An isoleucine exposed on a helix, with a valine one turn away and several arginines elsewhere on the same surface, marked the site on the target, a DUF4376 domain-containing protein from Azospirillum. All structures and outcomes described here were computed predictions, with no binding measurements behind them.

Target sequence: MTIALPAVIVQNNAVVKVQRYAEPFVHAGIAHPATAWDLYNTADWARYCPSWRLLPLVDTPPVAPGKRAERRPEAEWIVGADAVTVTYRLVDLTPEEVAAGLTAARISKVEAIGAERHRRMALGALHAGKRFAMDSTSRTDLGDMATTAALVLAGALPWPDSYAQGWIALDNTRLPLPTSDDGIALAGAVAVSYSTIVQHARDLKDAALTAADPTTVDETVGWP

Starting minibinder, 64 residues: MEKRVFRRKSDGQRYALVLFSEEDDPNLNDYLFANIDKDEVELLTADEFEEQLEENKSEEYEEI

Predicted structure:
Amino acid sequence: MTIALPAVIVQNNAVVKVQRYAEPFVHAGIAHPATAWDLYNTADWARYCPSWRLLPLVDTPPVAPGKRAERRPEAEWIVGADAVTVTYRLVDLTPEEVAAGLTAARISKVEAIGAERHRRMALGALHAGKRFAMDSTSRTDLGDMATTAALVLAGALPWPDSYAQGWIALDNTRLPLPTSDDGIALAGAVAVSYSTIVQHARDLKDAALTAADPTTVDETVGWP
Amino acid sequence: MEKRVFRRKSDGQRYALVLFSEEDDPNLNDYLFANIDKDEVELLTADEFEEQLEENKSEEYEEI
């Protein structure tokens, strides 16, 4: 069984080197090729490099609120029976580091809110048991239809057959709009759904900018 | 998300400008203008950003 890299070279119970990649080396005046790392089994290492212990590296930086982990020098790492453990000291974040972390958290939350708004709009506006597209083109087309419906109600023209045949939902089924009132109801439902989603996203983003901890803002709740 | 960095001419403080692009509806684009070293942030709509850039930020800040 060959050694897995990265490996720690330990001599006299002290870390000598962290070997991250296969490279040539010298031990007791004898040169060894980079291929030794692929070819030497446990017995080969014991024979050719008897003063070395080759141990796996365990590197798990601690996480604590208000702290960052600073890696200690190799001399302060723990040389155990089965692994060398990288040790860290926890250092208080400076006010600048705290501020940068808060700004990063606010940016991340604003991005997540935008993604959720996009997802919610893609579900479509609910009306008459169907879901309708709220994209800019769809809203323009609905606006044109609503304007026509208003002219019909004013007596300026008849309700066009093309509108009466209805509007295509997201599942490609058609909602008939037999009267201009039906058209206005659909256009209104989509407009209200759109504006409500936009306003909720804005409210969440404002909260993400003012919250003491932006991660407490839950972008998945409160949608229509 | 795009990020640009500016320095305020009056005191050298650095700010990041972050664009949150809404490809499905560009009218919903947002801009965050944030001090890099302090918890000082401002979120602007596209219209608000365009207005502020034309009137104030272009003379007060330089991109770095």
């Amino acid at each position: 069984m060959t050694i897995a890299l990265p490996a720690v070279i330990v001599q006299n119970n002290a870390v000598v080197k962290v070997q991250r990649y296969a490279e040539p080396f010298v031990h007791a005046g004898i040169a060894h090729p980079a291929t030794a790392w692929d070819l030497y089994n446990t017995a080969d290492w014991a024979r050719y490099c008897p003063s070395w212990r080759l141990l796996p590296l365990v590197d798990t930086p601690p996480v604590a609120p208000g702290k960052r982990a600073e890696r200690r020098p190799e001399a302060e790492w723990i040389v155990g029976a089965d692994a060398v453990t990288v040790t860290y000291r926890l250092v208080d974040l400076t006010p600048e580091e705290v501020a940068a972390g808060l700004t990063a958290a606010r940016i991340s939350k604003v991005e997540a809110i935008g993604a959720e708004r996009h997802r919610r709009m893609a579900l479509g506006a609910l009306h008459a048991g169907k879901r309708f597209a709220m994209d800019s083109t769809s809203r323009t087309d609905l606006g044109d239809m609503a304007t026509t419906a208003a002219l019909v109600l004013a007596g300026a023209l008849p309700w066009p057959d093309s509108y009466a045949q209805g509007w295509i939902a997201l599942d490609n089924t058609r909602l008939p709009l037999p009267t201009s009132d039906d058209g206005i109801a659909l256009a209104g439902a989509v407009a209200v759904s759109y504006s409500t989603i936009v306003q909720h996203a804005r409210d969440l983003k404002d909260a993400a900018l003012t919250a003491a901890d932006p991660t407490t803002v839950d972008e998945t709740v409160g949608w229509p | 998300m795009e990020k640009r960095v500016f320095r305020r001419k009056s005191d050298g403080q650095r700010y990041a400008l972050v664009l949150f692009s809404e490809e499905d509806d560009p009218n919903l684009n947002d801009y965050l203008f944030a001090n890099i070293d302090k918890d000082e942030v401002e979120l602007l709509t596209a219209d608000e950003f365009e207005e502020q850039l034309e009137e104030n930020k272009s003379e007060e800040y330089e991109e770095i």

At the start, the binder's strands laid hydrophobic side chains against target Ile107, Val110 and Leu209, while its acidic residues paired with target Arg106, Arg117, Arg139 and Lys205. Each round mutated the running best, initially this design. Below, residues numbered up to 64 belong to the binder, and all higher numbers to the target.

Round 1 combined p.Phe20Met, p.Asp24Ser and p.Glu42Ala. Phe20, on strand 2, had covered target Ile107, Val110 and Glu111, loop residue Asp24 had bonded to Arg117 and His118, and Glu42 had grazed Leu209. The modelled interface deteriorated sharply. No reliable pose emerged, perhaps because an aromatic ring and a salt bridge were removed together.

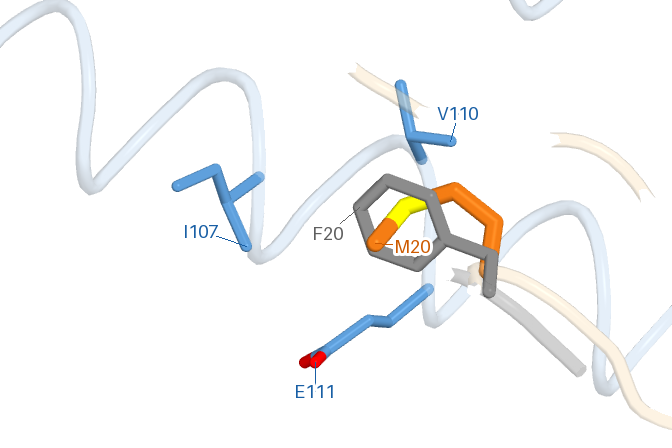
The p.Phe20Met mutation, with the old side chain in gray, the new one in orange, and target Ile107, Val110 and Glu111 in blue. Each close-up shows one of several predicted models, with close polar atoms joined by dashes; the discussion ignores those that don't recur across predictions.

Round 2 paired p.Met1Arg with p.Leu43Glu. Met1 had rested on target Ile107, and Leu43, on strand 4, against Lys205 and Leu209. The modelled interface deteriorated greatly, and the binder could not be placed with confidence. Both mutations put charges at hydrophobic contacts, where shedding water was probably costly.

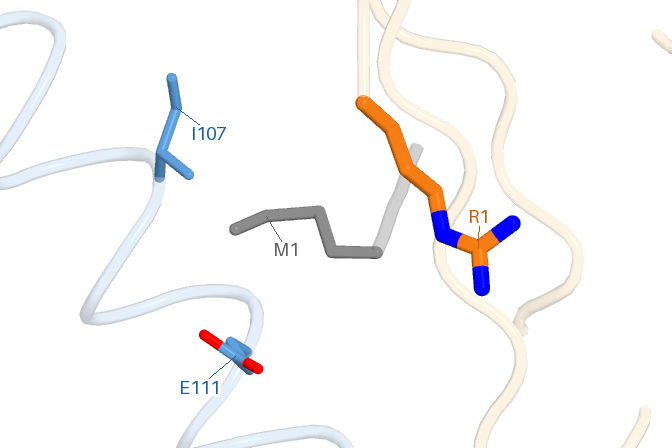
The p.Met1Arg variant laid onto the earlier pose, near target Ile107 and Glu111.

Round 3 altered strand 4 through p.Asp39Tyr and p.Leu43Pro. Asp39 had touched target Leu102 and formed a salt bridge with Arg106, while Leu43 had met Lys205 and Leu209. A large deterioration of the modelled interface followed, leaving the pose uncertain. Proline lacks a backbone amide hydrogen and may have disrupted the strand, although the tyrosine could also have contributed.

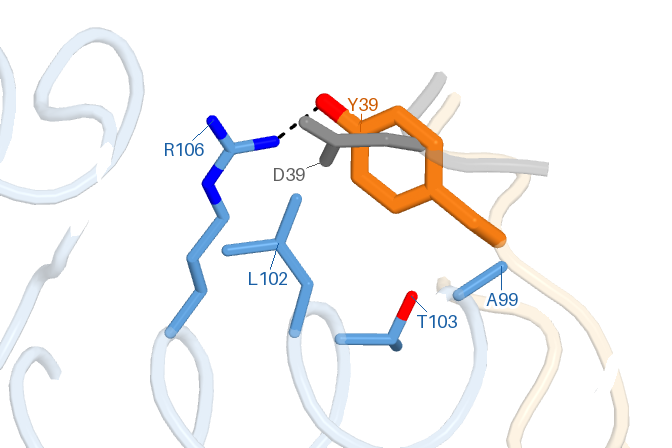
The p.Asp39Tyr mutation beside target Leu102, Thr103 and Arg106.

Round 4 brought p.Glu22Asp, p.Leu28Tyr and p.Leu43Ile. In the loop, Glu22 had bridged target Arg117 and Lys205, and Leu28 had leaned on Arg117 and Val198; Leu43 had adjoined Lys205 and Leu209. The modelled interface deteriorated severely. Without a dependable pose, contacts could not show which mutation mattered.

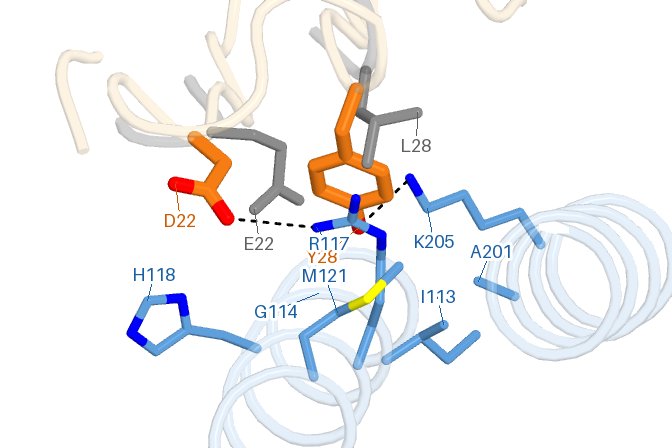
The p.Leu28Tyr and p.Glu22Asp mutations with target Arg117, His118, Met121 and Lys205.

In round 5, p.Asp24Asn neutralized the partner of target Arg117 and His118, and p.Leu28Tyr enlarged the residue against Arg117 and Val198. The modelled interface deteriorated markedly. Tyr28 kept both neighbours and binder Lys38 gained a backbone hydrogen bond to Thr103, but Asn24 only brushed His118 and Ser136. The lost polar bonds were a plausible cause, as was the tyrosine's bulk.

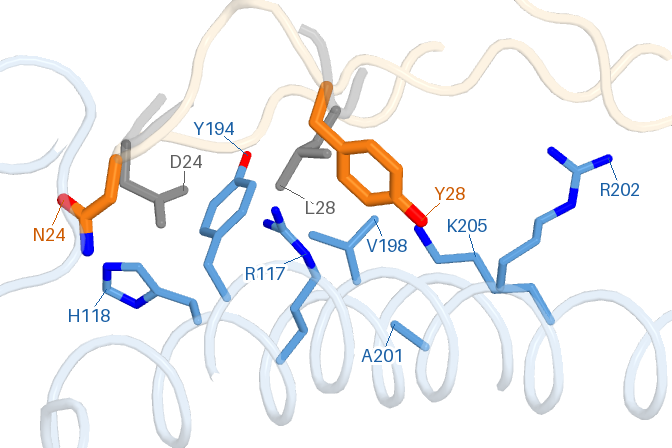
The p.Leu28Tyr and p.Asp24Asn mutations near target Arg117, His118 and Val198.

Round 6 enlarged two side chains: p.Asp24Glu at the contact with target Arg117 and His118, and p.Leu43Phe at Lys205 and Leu209. The modelled interface deteriorated steeply and no trustworthy pose remained. Since charge and hydrophobicity were conserved, size or shape may have been the difficulty.

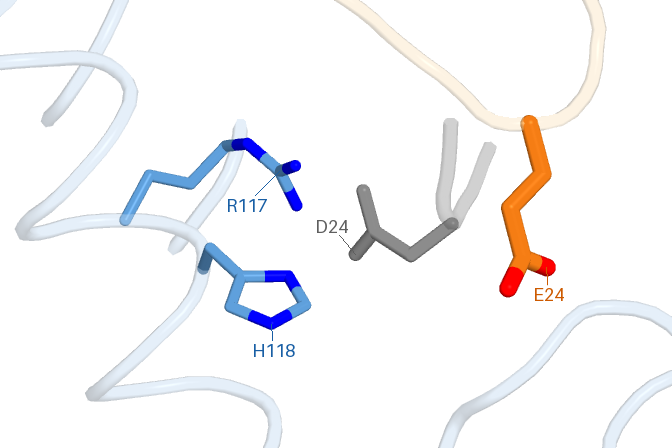
The p.Asp24Glu variant overlaid on the earlier pose, with target Arg117 and His118.

Round 7 joined p.Asp24Gln to p.Thr45Trp. Asp24 had engaged target Arg117 and His118, whereas loop residue Thr45 had scarcely reached Arg202. Deterioration of the modelled interface was substantial, with no settled placement. Glutamine could not form a salt bridge, and tryptophan possibly lacked room.

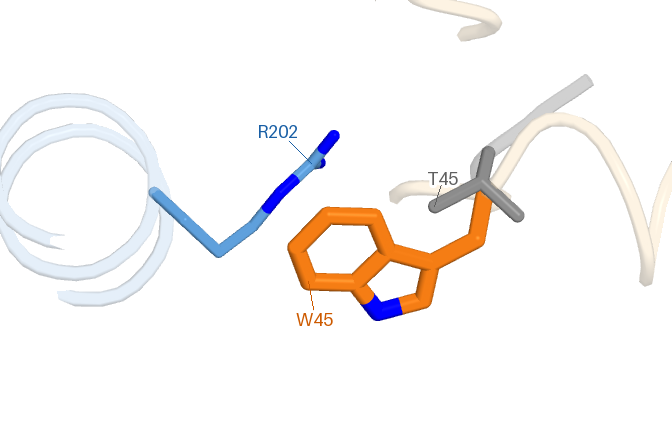
The p.Thr45Trp mutation beside target Arg202.

Round 8 combined p.Glu22Asp, shortening the partner of target Arg117 and Lys205, with p.Leu32Met, on strand 3 against Ile107. The modelled interface improved, and this design became the running best. Asp22 kept only the Arg117 bridge, while Met32 reached Arg106 as well as Ile107. Binder Glu23 gained a hydrogen bond to His118, and Asp24 lost its steady contacts. Either the rearranged loop or the wider packing could have accounted for the gain.

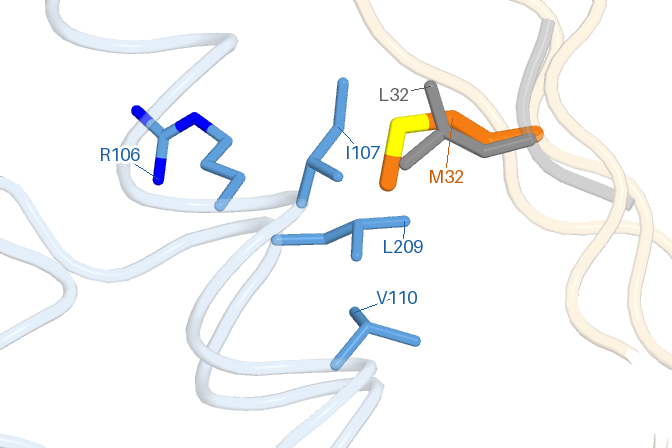
The p.Leu32Met mutation among target Arg106, Ile107, Val110 and Leu209.

Round 9 introduced p.Leu28Trp and p.Asp39Tyr. Leu28 had by then nestled among target Arg117, Met121 and Val198, and Asp39 against Leu102 and Arg106. The modelled interface deteriorated heavily, yielding no credible pose. Large rings may have crowded either location, and tyrosine offered Arg106 no countercharge.

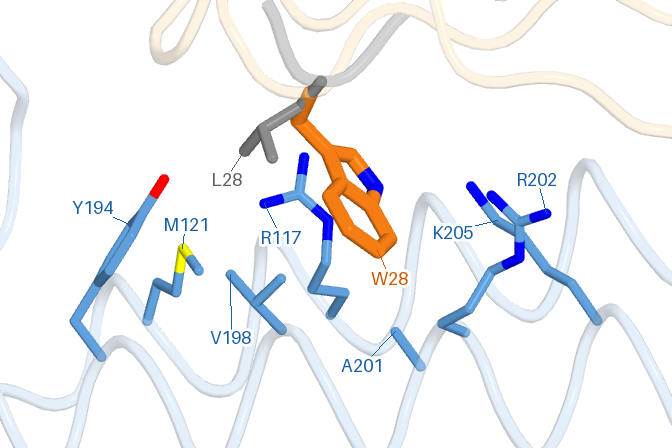
The p.Leu28Trp mutation with target Arg117, Met121, Tyr194 and Val198.

Round 10 comprised p.Phe20Glu, p.Asp24Arg and p.Met32Glu. Phe20 and Met32 had shared target Ile107, while Asp24 had no regular partner. The modelled interface deteriorated drastically, and the pose was unresolved. Carboxylates probably suited the hydrophobic patch poorly, especially with target Glu111 near position 20.

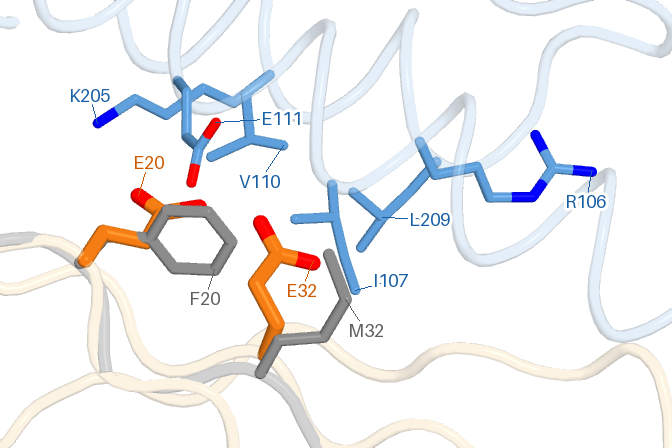
The p.Phe20Glu and p.Met32Glu mutations laid onto the earlier pose, facing target Arg106, Ile107, Val110 and Glu111.

Round 11 made p.Phe20Ile, p.Asp24Gly and p.Asp30Gln. Phe20 had spanned target Ile107, Val110 and Glu111, Asp24 had lacked a steady contact, and Asp30, on strand 3, had paired with Lys205. The modelled interface deteriorated by a wide margin. Ile20 reached only Val110, Gly24 skimmed His118, and Gln30 held Lys205 by a hydrogen bond. The Glu23–His118 and Asp25–Arg139 links also vanished, so reduced packing and weaker charge pairing likely both contributed.

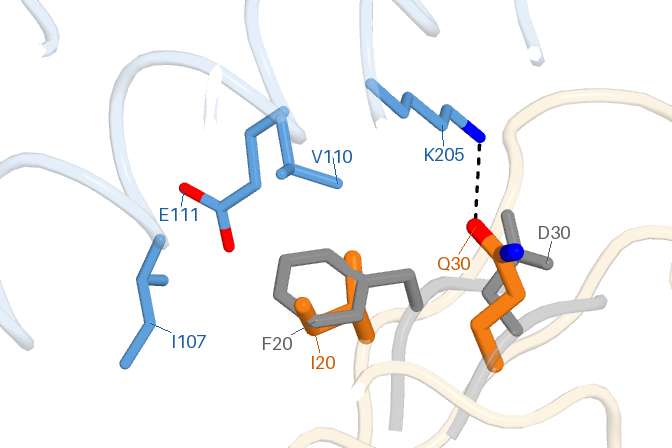
The p.Phe20Ile and p.Asp30Gln mutations opposite target Ile107, Val110, Glu111 and Lys205.

In round 12, p.Asp39Tyr replaced the contact with target Leu102 and Arg106, and p.Glu42Ile changed a residue at the fringe of Leu209. The modelled interface deteriorated strongly, without a convincing pose. Tyr39 had now accompanied three such results, which cast suspicion on it, though it was never tested alone.

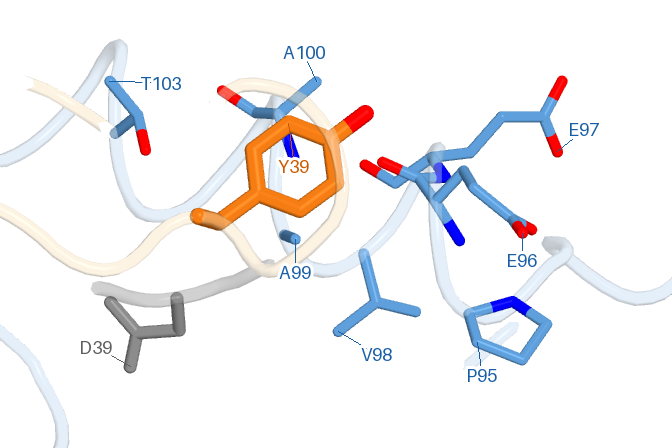
The p.Asp39Tyr variant superimposed on the earlier pose, near target Glu96, Ala99, Ala100 and Thr103.

Round 13 changed loop residues through p.Asp25Leu, p.Leu28Ile and p.Asp37Glu. Asp25 had bonded to target Arg139 and Tyr194, Leu28 had contacted Arg117, Met121 and Val198, and Asp37 had touched Glu96. The modelled interface deteriorated greatly, and the binder shifted. Leu25 settled on Val198, Ile28 had no lasting contact, and Phe20 left Ile107 and Glu111 for Arg202 and Lys205. The original residues had apparently helped hold the binder in register.

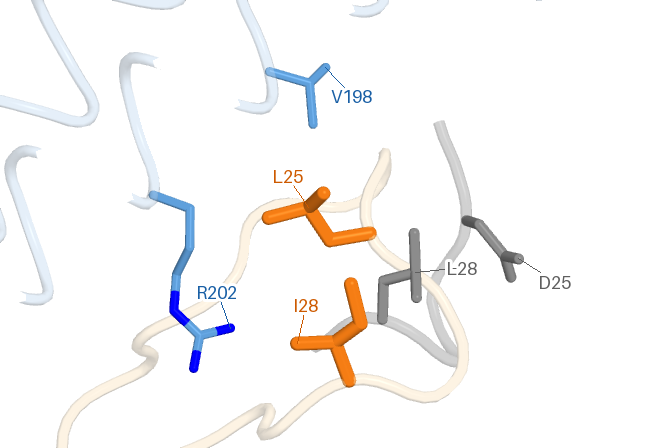
The p.Leu28Ile and p.Asp25Leu mutations near target Val198 and Arg202, with the old binder laid onto the new pose.

Round 14 applied p.Met1Arg, p.Asp24Ala and p.Tyr31Arg at positions with no steady target contact in the running best. The modelled interface deteriorated severely and no pose was secure. Direct contacts did not explain this, although the added positive charge may have been unfavorable near such a basic site.

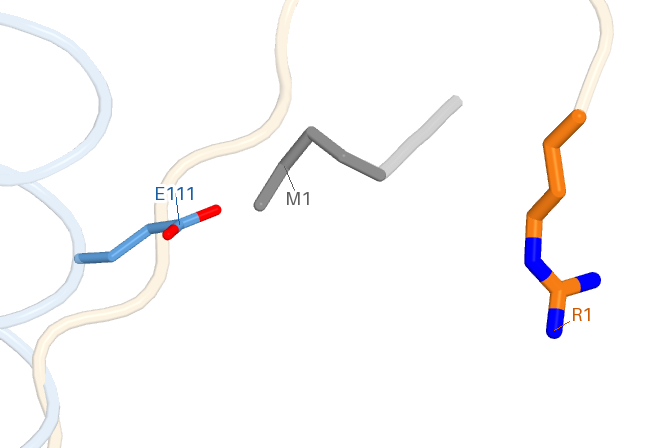
The p.Met1Arg variant placed on the earlier pose, beside target Glu111.

Round 15 combined p.Glu23Asp, the reversion p.Met32Leu and p.Asp39Gly. Glu23 had bonded to target His118, Met32 had lain on Arg106 and Ile107, and Asp39 had met Leu102 and Arg106. The modelled interface improved, and all three mutations entered the running best. Asp23 had no steady partner, Leu32 covered Ile107 and Val110, and Gly39 hydrogen-bonded to Arg106 through its backbone. Asp24 gained a hydrogen bond to Ser136, despite nearing the like-charged Asp135, and Asp30 reached Val110, while Leu28 left Val198. Glycine may have let the strands settle closer, but its effect was not isolated.

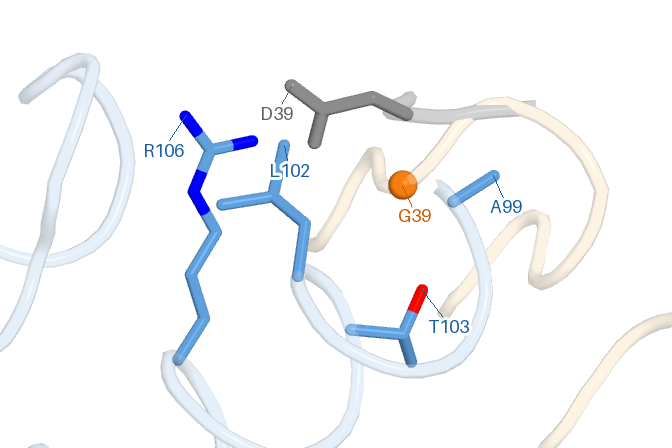
The p.Asp39Gly mutation beside target Leu102, Thr103 and Arg106.

Round 16 introduced p.Ala34Arg and p.Glu42Arg at strand positions that had lightly touched target Thr103 and Leu209, respectively. A major deterioration of the modelled interface resulted. Arg34 lay against Thr103 and Arg42 remained marginal, but binder Ile36 lost Ala100 and Thr103, and Val41 lost Ile107. Extra bulk or positive charge possibly displaced this edge of the binder.

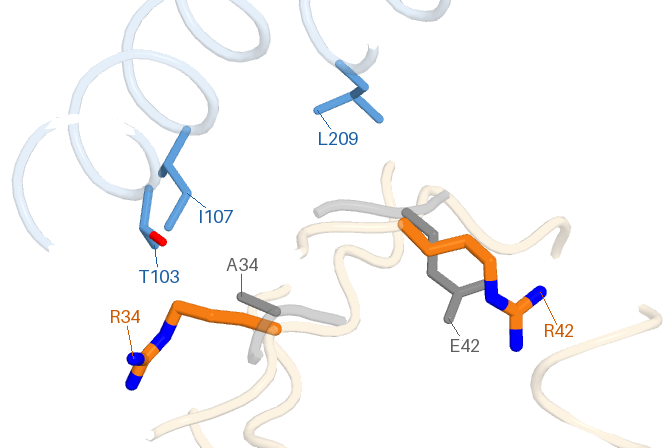
The p.Ala34Arg and p.Glu42Arg mutations with target Thr103, Ile107 and Leu209.

Round 17 paired p.Phe20Gln with p.Leu32Phe. Both old residues had covered target Ile107 and Val110, with Phe20 also reaching Glu111. The modelled interface deteriorated, though less than in the other setbacks. Phe32 kept the leucine's partners, but Gln20 retained only Glu111, and the Val18–Ile107, Asp30–Val110 and Asp24–Ser136 interactions weakened. A ring at position 32 seemingly could not replace the one at 20.

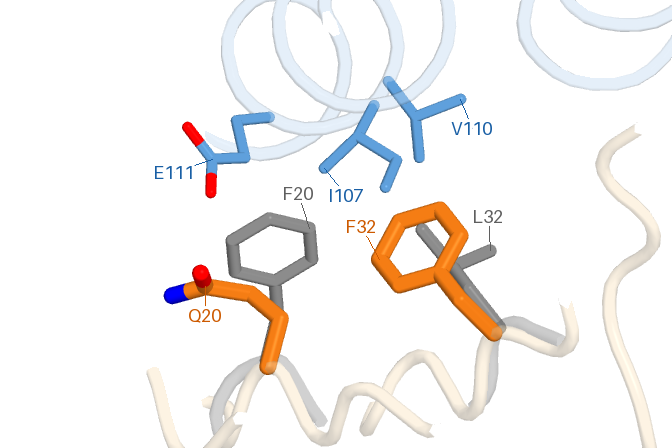
The p.Phe20Gln and p.Leu32Phe mutations against target Ile107, Val110 and Glu111.

Round 18 made p.Asp24Tyr and p.Asp30Glu. Asp24 had bonded to target Ser136 beside Asp135, and Asp30 had touched Val110 while pairing with Lys205. The modelled interface deteriorated sharply. Tyr24 spread over His118, Met121, Met134 and Asp135, hydrogen-bonding to the backbone of the latter two, while Glu30 kept just the salt bridge. Leu32 lost Val110, and Ile36 and Val41 lost contacts with Thr103, suggesting that gains at the loop came at the expense of the strands' fit.

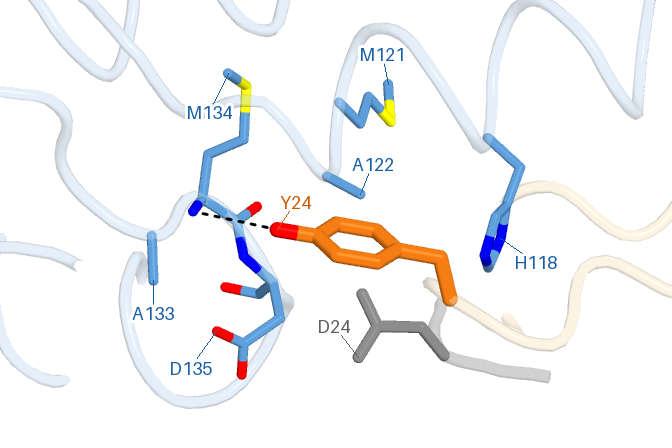
The p.Asp24Tyr mutation near target His118, Met121, Met134 and Asp135, with the old binder laid onto the new pose.

The overall best was the design from round 15, which differed from the start by p.Glu22Asp, p.Glu23Asp and p.Asp39Gly. Its modelled interface had improved greatly over the starting one and was predicted with confidence.

Final sequence: MEKRVFRRKSDGQRYALVLFSDDDDPNLNDYLFANIDKGEVELLTADEFEEQLEENKSEEYEEI

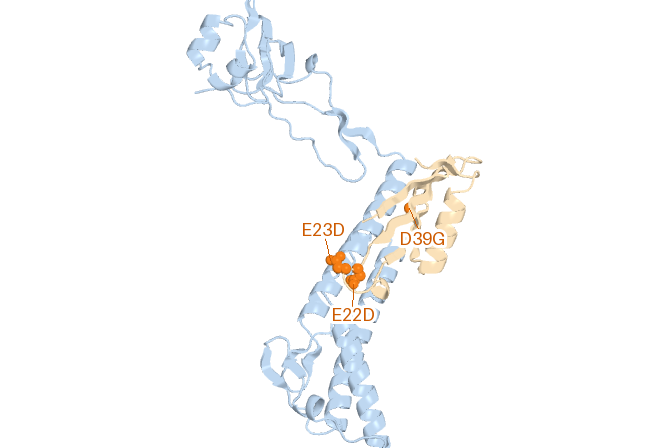
The final complex, with the target in pale blue, the binder in pale orange, and the side chains that differ from the start as orange spheres.

The predictions favored a hydrophobic strand face bordered by short acidic side chains. Binder Val18, Phe20 and Leu32 covered the patch around target Ile107 and Val110, with the aromatic ring preferred at 20 and either leucine or methionine tolerated at 32. Ile36 met target Ala100, while Val41 and Leu43 extended the aliphatic surface to Leu209. Asp22, Asp25 and Asp30 paired with target Arg117, Arg139 and Lys205, respectively, and Asp24 bonded to Ser136. Leucine suited position 28, against Arg117 and Met121, and glycine suited 39, where the backbone engaged Arg106.

The predictions disfavored designs that added positive charge, put polar residues on the hydrophobic face, replaced Leu43, or carried bulky rings at 24, 28 or 39. Because mutations always came in groups, each of these preferences remained an inference.